A tryptophan juts from the middle of the binding site on the SlyX homolog protein, the largest side chain on a long helix lined with leucines and isoleucines. The binder is an 84-residue minibinder whose two helices lie along this stretch. All structures and binding effects here are computed rather than measured, so they may be mistaken.

Target sequence: MTPDQRLTELEIRVAEQEKTIDELSSVLAEQWKTIDRLSKKLGALTDRFLELEEQTAPDVPVTKPPHW

Starting binder: NSPGGLMREHRERTRSLEQALRVEGRRIRKLQELIRRADGVIRKFKRAGNAKNAGAYEAAARDLSELLAQTQARAAVWRAALKV

Co-folded model of the target and the binder:
Amino acid sequence: MTPDQRLTELEIRVAEQEKTIDELSSVLAEQWKTIDRLSKKLGALTDRFLELEEQTAPDVPVTKPPHW
Amino acid sequence: NSPGGLMREHRERTRSLEQALRVEGRRIRKLQELIRRADGVIRKFKRAGNAKNAGAYEAAARDLSELLAQTQARAAVWRAALKV
């Protein structure tokens, strides 16, 4: 392989890597906008569900067992 | 930058996407667990004739199912990006 052929091959590999990095970076940037929103929504729905379970689950007995 | 530097950047972004997929996977499993619990409770309240409580859980299950679909769609976007 001549030095010119080797340089050309490296330039192609760099361009392909730059394109892949740009695509991954774009996906990551877009995901940051929605990660916080979806995380907050998951937290809110989880809390609402747990509150519903507390409201509808049997509580401890209304009266304590008789004392000795 | 050098080819070695670009390979390092590519690996770092790939690892970030892989971690994001693991986080989404945990969220998917949590959502599926809550929906399964809701389905069981809905059946119990329907058998007991408690339409009010069954309806409250049905509403919660619908909201959880919508979020599950959104989370699964997001994970698919990240998975496709890893194949680039």
């Amino acid at each position: 392989m001549t030095p010119d052929q080797r340089l050309t091959e490296l330039e192609i590999r760099v361009a392909e890597q730059e394109k892949t990095i740009d695509e991954l970076s774009s996906v990551l940037a877009e995901q940051w906008k929605t990660i916080d929103r979806l995380s907050k929504k998951l937290g809110a729905l989880t809390d609402r569900f747990l509150e519903l379970e507390e409201q509808t689950a049997p509580d401890v007995p209304v009266t304590k067992p008789p004392h000795w | 930058n050098s080819p070695g530097g670009l390979m390092r950047e590519h690996r770092e972004r790939t690892r970030s996407l892989e971690q994001a997929l693991r986080v989404e996977g945990r969220r998917i499993r949590k959502l599926q667990e809550l929906i399964r619990r809701a389905d069981g409770v809905i059946r119990k309240f329907k058998r007991a004739g408690n339409a009010k409580n069954a309806g409250a859980y049905e509403a919660a299950a619908r909201d959880l199912s919508e979020l599950l679909a959104q989370t699964q769609a997001r994970a698919a976007v990240w998975r496709a990006a890893l194949k680039v």

Each candidate carries mutations in the binder and is compared with the baseline, the best design up to that point.

## Candidate 1

How do R13L and F45L change binding? They are predicted to erode it, and the starting design remains the baseline.

On the binder's first helix, Arg13 lies against target Ile21, Leu24 and Leu28 and hydrogen-bonds to Ser25, while binder Phe45 rests on target Thr56. Leucine can supply neither that hydrogen bond nor a broad aromatic face. Either loss might matter, but the candidate cannot be placed reliably on the target.

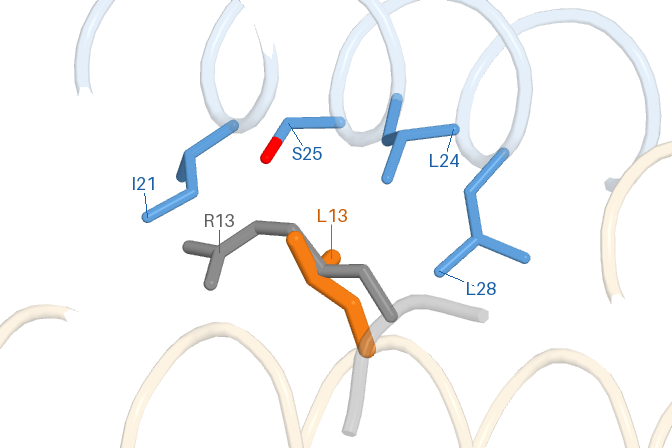
R13L is shown with the old side chain in gray, the new one in orange, and target Ile21, Leu24, Ser25 and Leu28 in blue. Here and below, any dashes link polar atoms that lie close in one sampled model; some don't hold up in repeat predictions, and the text doesn't count them.

## Candidate 2

Does the P3I and R37M candidate show enhanced affinity over the baseline? No, its predicted affinity is diminished, and neither mutation is kept.

Binder Pro3 meets target Val14 at the start of the first helix. Farther along, binder Arg37 leans on target Phe49 and forms a salt bridge with Glu53. Methionine keeps a long, flexible chain but gives up the charge. That is a plausible cost, though no dependable pose emerges and P3I may contribute.

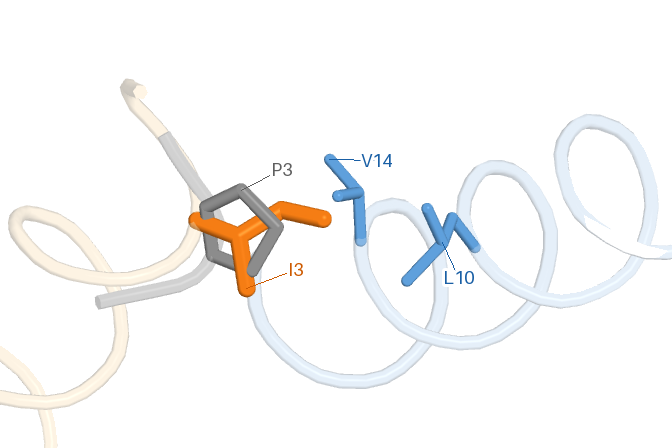
P3I appears near target Leu10 and Val14, with the candidate superimposed on the baseline pose.

## Candidate 3

Do L17P and R37M represent an improvement in binding? No, they are a predicted regression, and the baseline stands.

Binder Leu17 nestles against target Leu24 and Leu28. Proline lacks the backbone NH that a helix relies on, so it may distort the first helix, while methionine again removes the charge facing target Glu53. With the binding arrangement unresolved, both explanations are inferences.

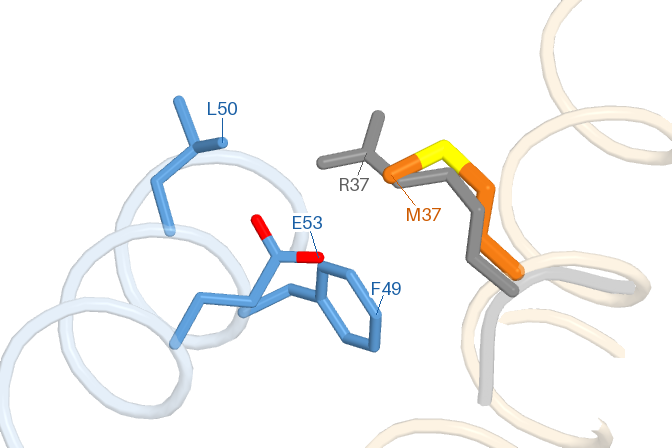
R37M is overlaid on the baseline pose beside target Phe49, Leu50 and Glu53.

## Candidate 4

Does R74H help or hurt? It helps predicted binding greatly, and this candidate becomes the baseline.

On the binder's second helix, Arg74 hydrogen-bonds to target Gln31 and lies against Thr34 and Leu38. Histidine keeps these contacts and adds Ile35. Elsewhere, binder Ala20, Glu24 and Val77 now reach target Trp32, Ile35 and Gln31 respectively, while binder Leu6 and Met7 let go of target Gln17, and Leu6 of target Val14. Removing a long, charged side chain from beside this largely nonpolar patch may let the middle of the binder settle closer.

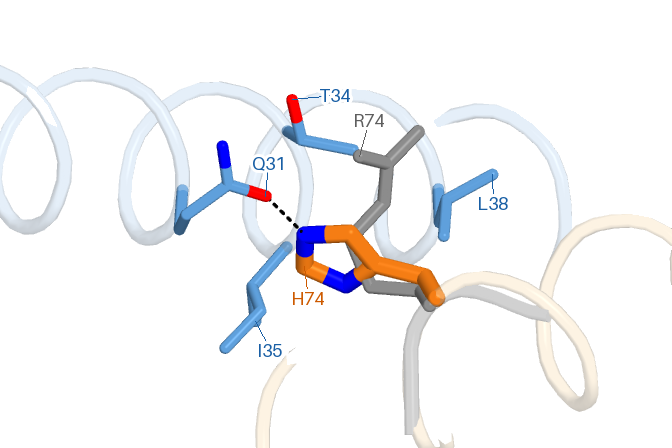
R74H is shown among target Gln31, Thr34, Ile35 and Leu38, with the old binder superimposed on the new pose.

## Candidate 5

What do S16F and N53Q do to binding? They weaken it in the prediction and are set aside.

In the baseline, binder Ser16 hydrogen-bonds to target Trp32. Phenylalanine trades that bond for nonpolar contact with Leu28 and Trp32. At binder position 53, glutamine touches target Thr56 as asparagine does, and binder Asp63 gains a salt bridge to target Arg48. The lost hydrogen bond may outweigh these gains, although neither mutation is tested alone.

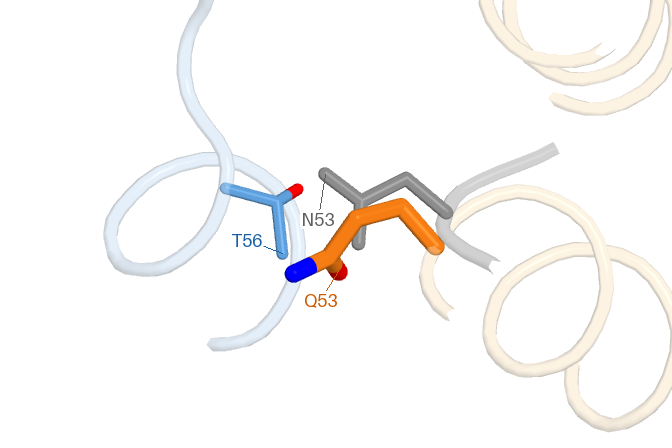
N53Q is shown next to target Thr56.

## Candidate 6

Is affinity enhanced by R37K and A38T? No, predicted affinity is sharply diminished, so the baseline holds.

Binder Arg37 and Ala38 both touch target Phe49. Lysine retains the positive charge but has less reach toward target Glu53, and threonine puts a branched side chain, less suited to a helix, in place of a methyl group. Crowding or a poorer salt bridge could be responsible, but there is no trustworthy pose to check.

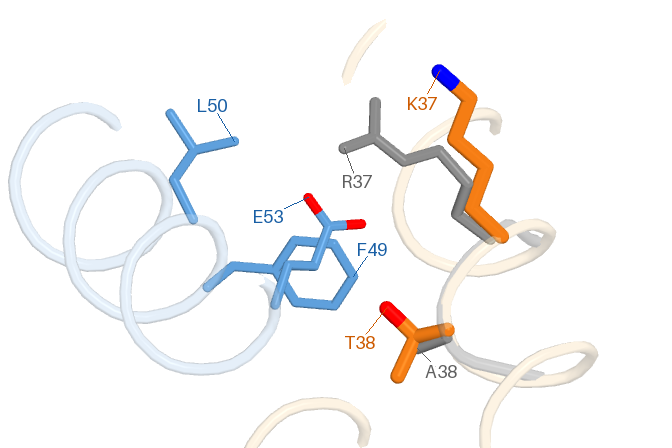
R37K and A38T are overlaid on the baseline pose near target Phe49, Leu50 and Glu53.

## Candidate 7

Is the L31K and L67K candidate an improvement? No, it is a large regression in computed binding and is dropped.

Binder Leu31 and Leu67, one from each helix, converge on target Leu42, and Leu67 also meets target Lys41 and Leu45. The candidate finds no clear placement. Lysines here would probably bury charge against leucines, close to the target's own positive Lys41.

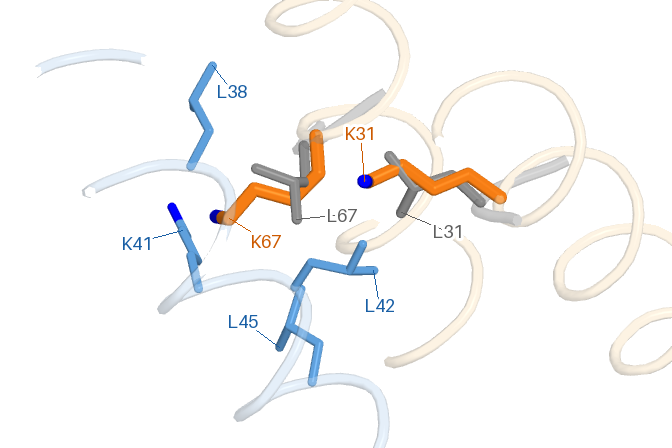
L31K and L67K are superimposed on the baseline pose with target Leu38, Lys41, Leu42 and Leu45.

## Candidate 8

Does H74S help or hurt? Neither: predicted binding is about the same, and histidine stays.

Binder His74 hydrogen-bonds to target Gln31 and fits against Thr34, Ile35 and Leu38, whereas serine only grazes Gln31, Thr34 and Leu38. Since so much contact can go at no evident cost, the benefit of R74H probably owes more to removing arginine than to adding the histidine ring.

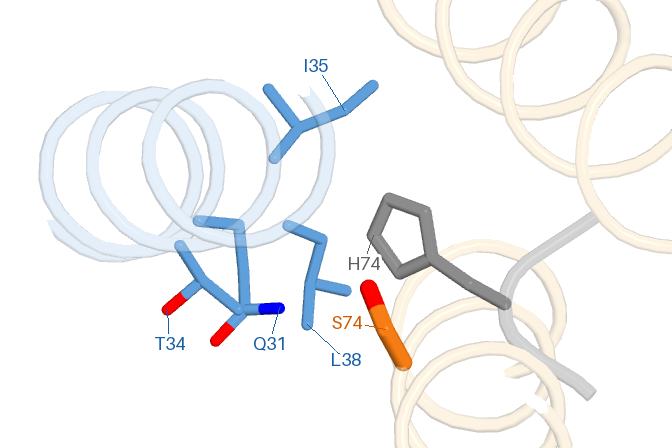
H74S is shown beside target Gln31, Thr34, Ile35 and Leu38.

## Candidate 9

How does binding respond to R37K and A38G? It is predicted to erode severely, and the baseline is unchanged.

Glycine removes the methyl group that binder Ala38 presents to target Phe49, and it tends to loosen helices. The new contacts cannot be assigned with any certainty. Both a larger and a smaller residue at position 38 fare badly, but each comes with R37K, so the loss of arginine could explain both results.

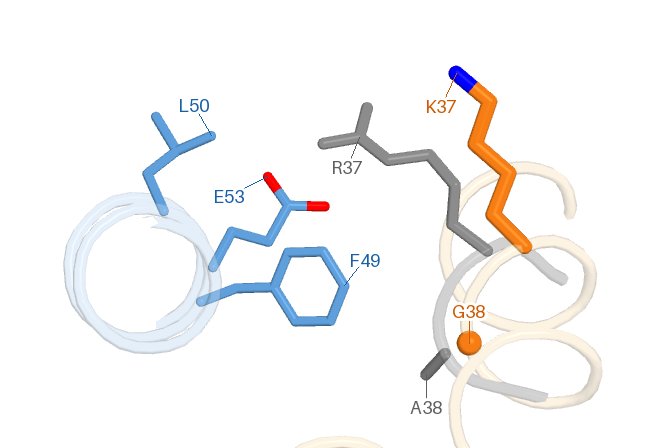
R37K and A38G appear on the baseline pose alongside target Phe49, Leu50 and Glu53.

## Candidate 10

Do D63V and T71L give higher affinity than the baseline? No, modelled affinity is far lower, and both are discarded.

On the binder's second helix, Asp63 rests against target Leu45 and Thr71 brushes target Leu38. In the candidate the binder shifts, so that Val63 only skims target Leu38 and Leu71 lands on target Trp32 and Ile35. Binder Arg37, His74 and Trp78 lose target Phe49, Ile35 and Gln31 respectively. The added nonpolar surface seems to favor a different alignment at the expense of existing contacts.

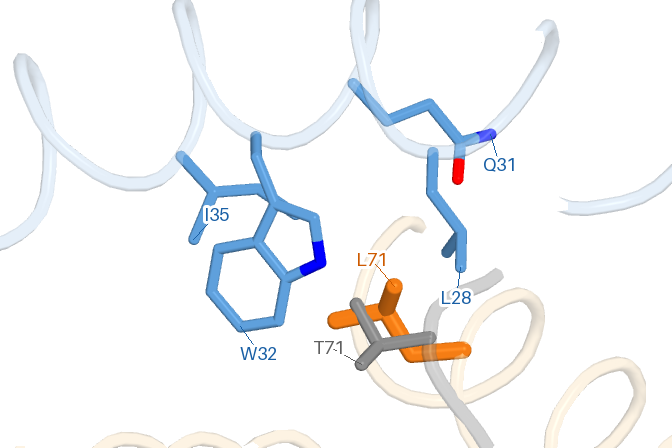
T71L is shown with target Leu28, Gln31, Trp32 and Ile35, the old binder being overlaid on the new pose.

## Candidate 11

Does A56F improve binding? No, the prediction is a steep regression, and alanine is retained.

Binder Ala56 sits against target Leu52, but phenylalanine finds no lasting contact with the target. The binder moves, separating its Arg27 from target Ser39 and its His74 from target Ile35 and Leu38. This single mutation suggests that the space beside Leu52 accommodates a methyl group but not a ring.

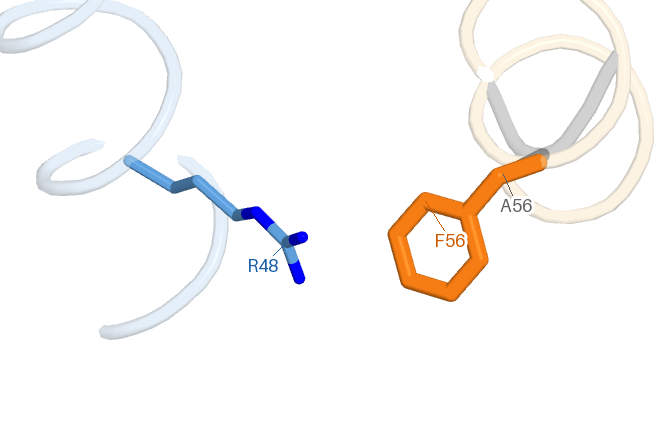
A56F appears near target Arg48, with the old binder aligned to the new pose.

## Candidate 12

Do R27L and V41H help or hurt? They help predicted binding, and both join R74H in the baseline.

Binder Arg27 hydrogen-bonds to target Ser39 and touches Leu42. Leucine gives up the bond but lies against Leu38, Ser39 and Leu42, a mostly nonpolar surface. Binder Val41 has no consistent partner, whereas His41 hydrogen-bonds to target Glu53. Among other adjustments, binder Val23 gains contact with target Trp32 as binder Trp78 loses it. The better nonpolar match, the new hydrogen bond or both could account for the gain.

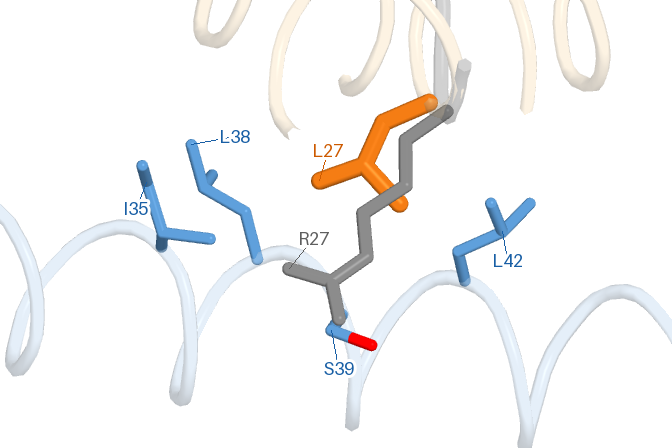
R27L is shown among target Ile35, Leu38, Ser39 and Leu42, with the old binder overlaid on the new pose.

## Candidate 13

What effect do R13I and H74S have on binding? They are expected to leave it much as it is, and the pair is not adopted.

Binder Arg13 touches target Ile21 and Leu24 and hydrogen-bonds to Ser25, while isoleucine here simply rests on Ser25. Binder Ser74 keeps a hydrogen bond to target Gln31 but loses histidine's close fit against Gln31 and Thr34. The thinner contacts do not explain the level result.

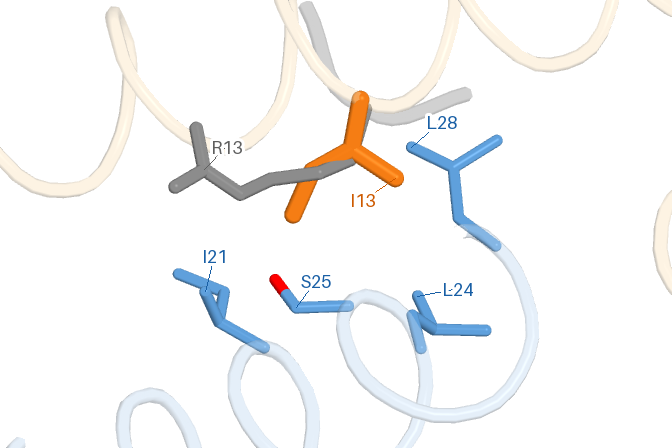
R13I is shown facing target Ile21, Leu24, Ser25 and Leu28.

## Candidate 14

Does the R13I and W78T candidate show enhanced affinity? Yes, predicted affinity is enhanced, and both mutations enter the baseline.

Binder Ile13 again forfeits arginine's hydrogen bond, but now lies against target Leu24, Ser25 and Leu28. Binder Trp78, which leans on target Val27 and Gln31, gives way to a threonine that hydrogen-bonds to Gln31. Binder Val77 and a backbone hydrogen bond involving His74 also engage that glutamine. A smaller residue at 78 may allow a closer fit, though W78T is never tested without R13I.

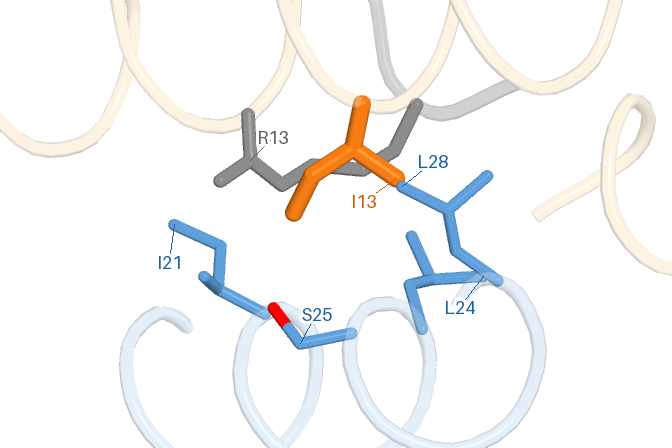
R13I appears alongside target Ile21, Leu24, Ser25 and Leu28.

## Candidate 15

Does N53R represent an improvement? No, computed binding is neither better nor worse, and asparagine remains.

Early in the binder's second helix, both side chains touch target Thr56. Arginine's extra length and charge find no new partner, which may be why little changes.

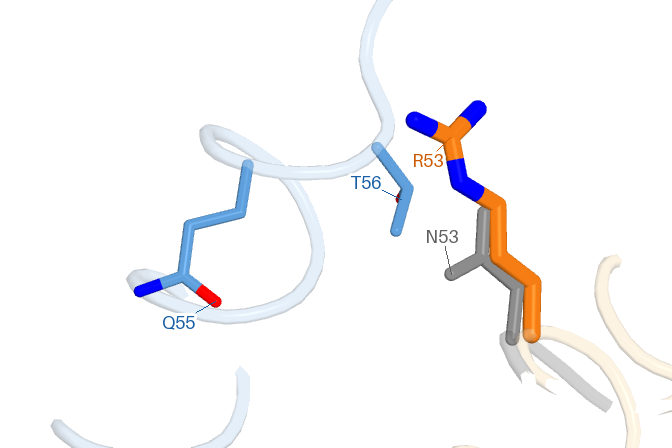
N53R is shown near target Gln55 and Thr56.

## Candidate 16

Do A20F and L34Y help or hurt? They hurt predicted binding and are not kept.

Binder Ala20 touches only target Trp32, while phenylalanine spreads across Leu28, Gln31, Trp32 and Ile35. However, binder Ser16 loses its hydrogen bond to Trp32, and binder Gln19 and Val23 lose contact with that ring. Binder Tyr34 meets target Thr46 and Phe49, as leucine does. Phe20 may displace its neighbors from the tryptophan, although the bulkier Tyr34 could share the blame.

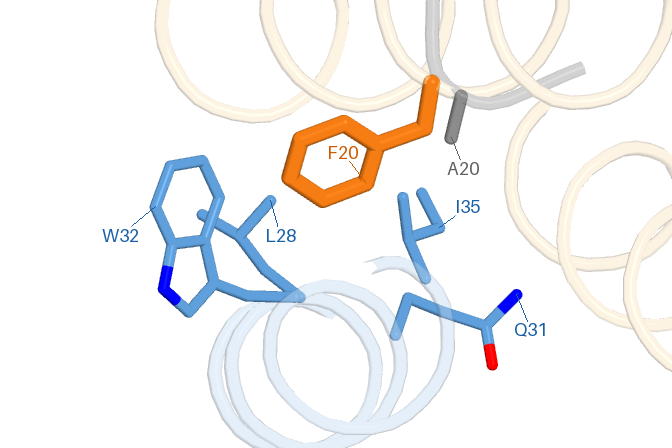
A20F is shown against target Leu28, Gln31, Trp32 and Ile35.

## What does this target want from a binder?

Candidate 14 is the best design overall. It carries R13I, R27L, V41H, R74H and W78T, and is predicted to bind far better than the start, with a confidently modelled interface.

Final binder: NSPGGLMREHREITRSLEQALRVEGRLIRKLQELIRRADGHIRKFKRAGNAKNAGAYEAAARDLSELLAQTQAHAAVTRAALKV

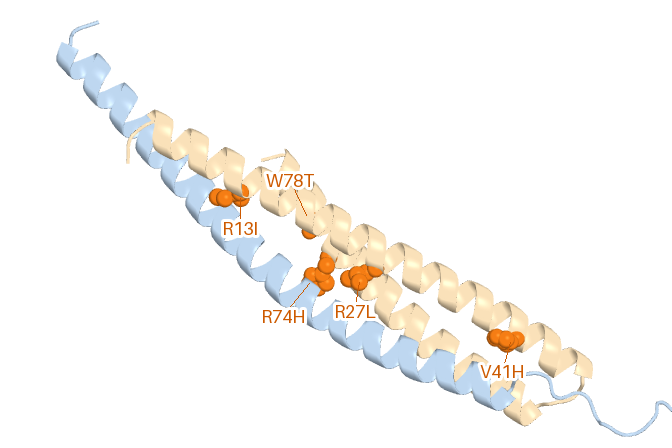
The whole final complex shows the target in pale blue and the binder in pale orange, with side chains that differ from the start as orange spheres.

The predictions favor a long nonpolar stripe matching the target's own. Binder Ile13 and Leu17 cover the region around target Leu28, and binder leucines 27, 31, 64 and 67 cover target Leu42 and Leu45. Binder Leu34, Ala38 and Tyr57 surround target Phe49.

Polar side chains are favored where they have a partner: binder Ser16 with target Trp32, binder Arg37 and His41 with target Glu53, and binder Thr78 with target Gln31. The clearest single-position evidence supports histidine or serine over arginine at binder position 74, and alanine over phenylalanine at 56. Position 53 accepts either asparagine or arginine.

With less certainty, because the mutations come in pairs, the predictions argue against lysines in the nonpolar stripe, proline or glycine within the first helix, replacing Arg37, and added nonpolar bulk at binder positions 63 and 71. Around target Trp32, they favor small residues at binder positions 16 and 20 that leave room for the ring.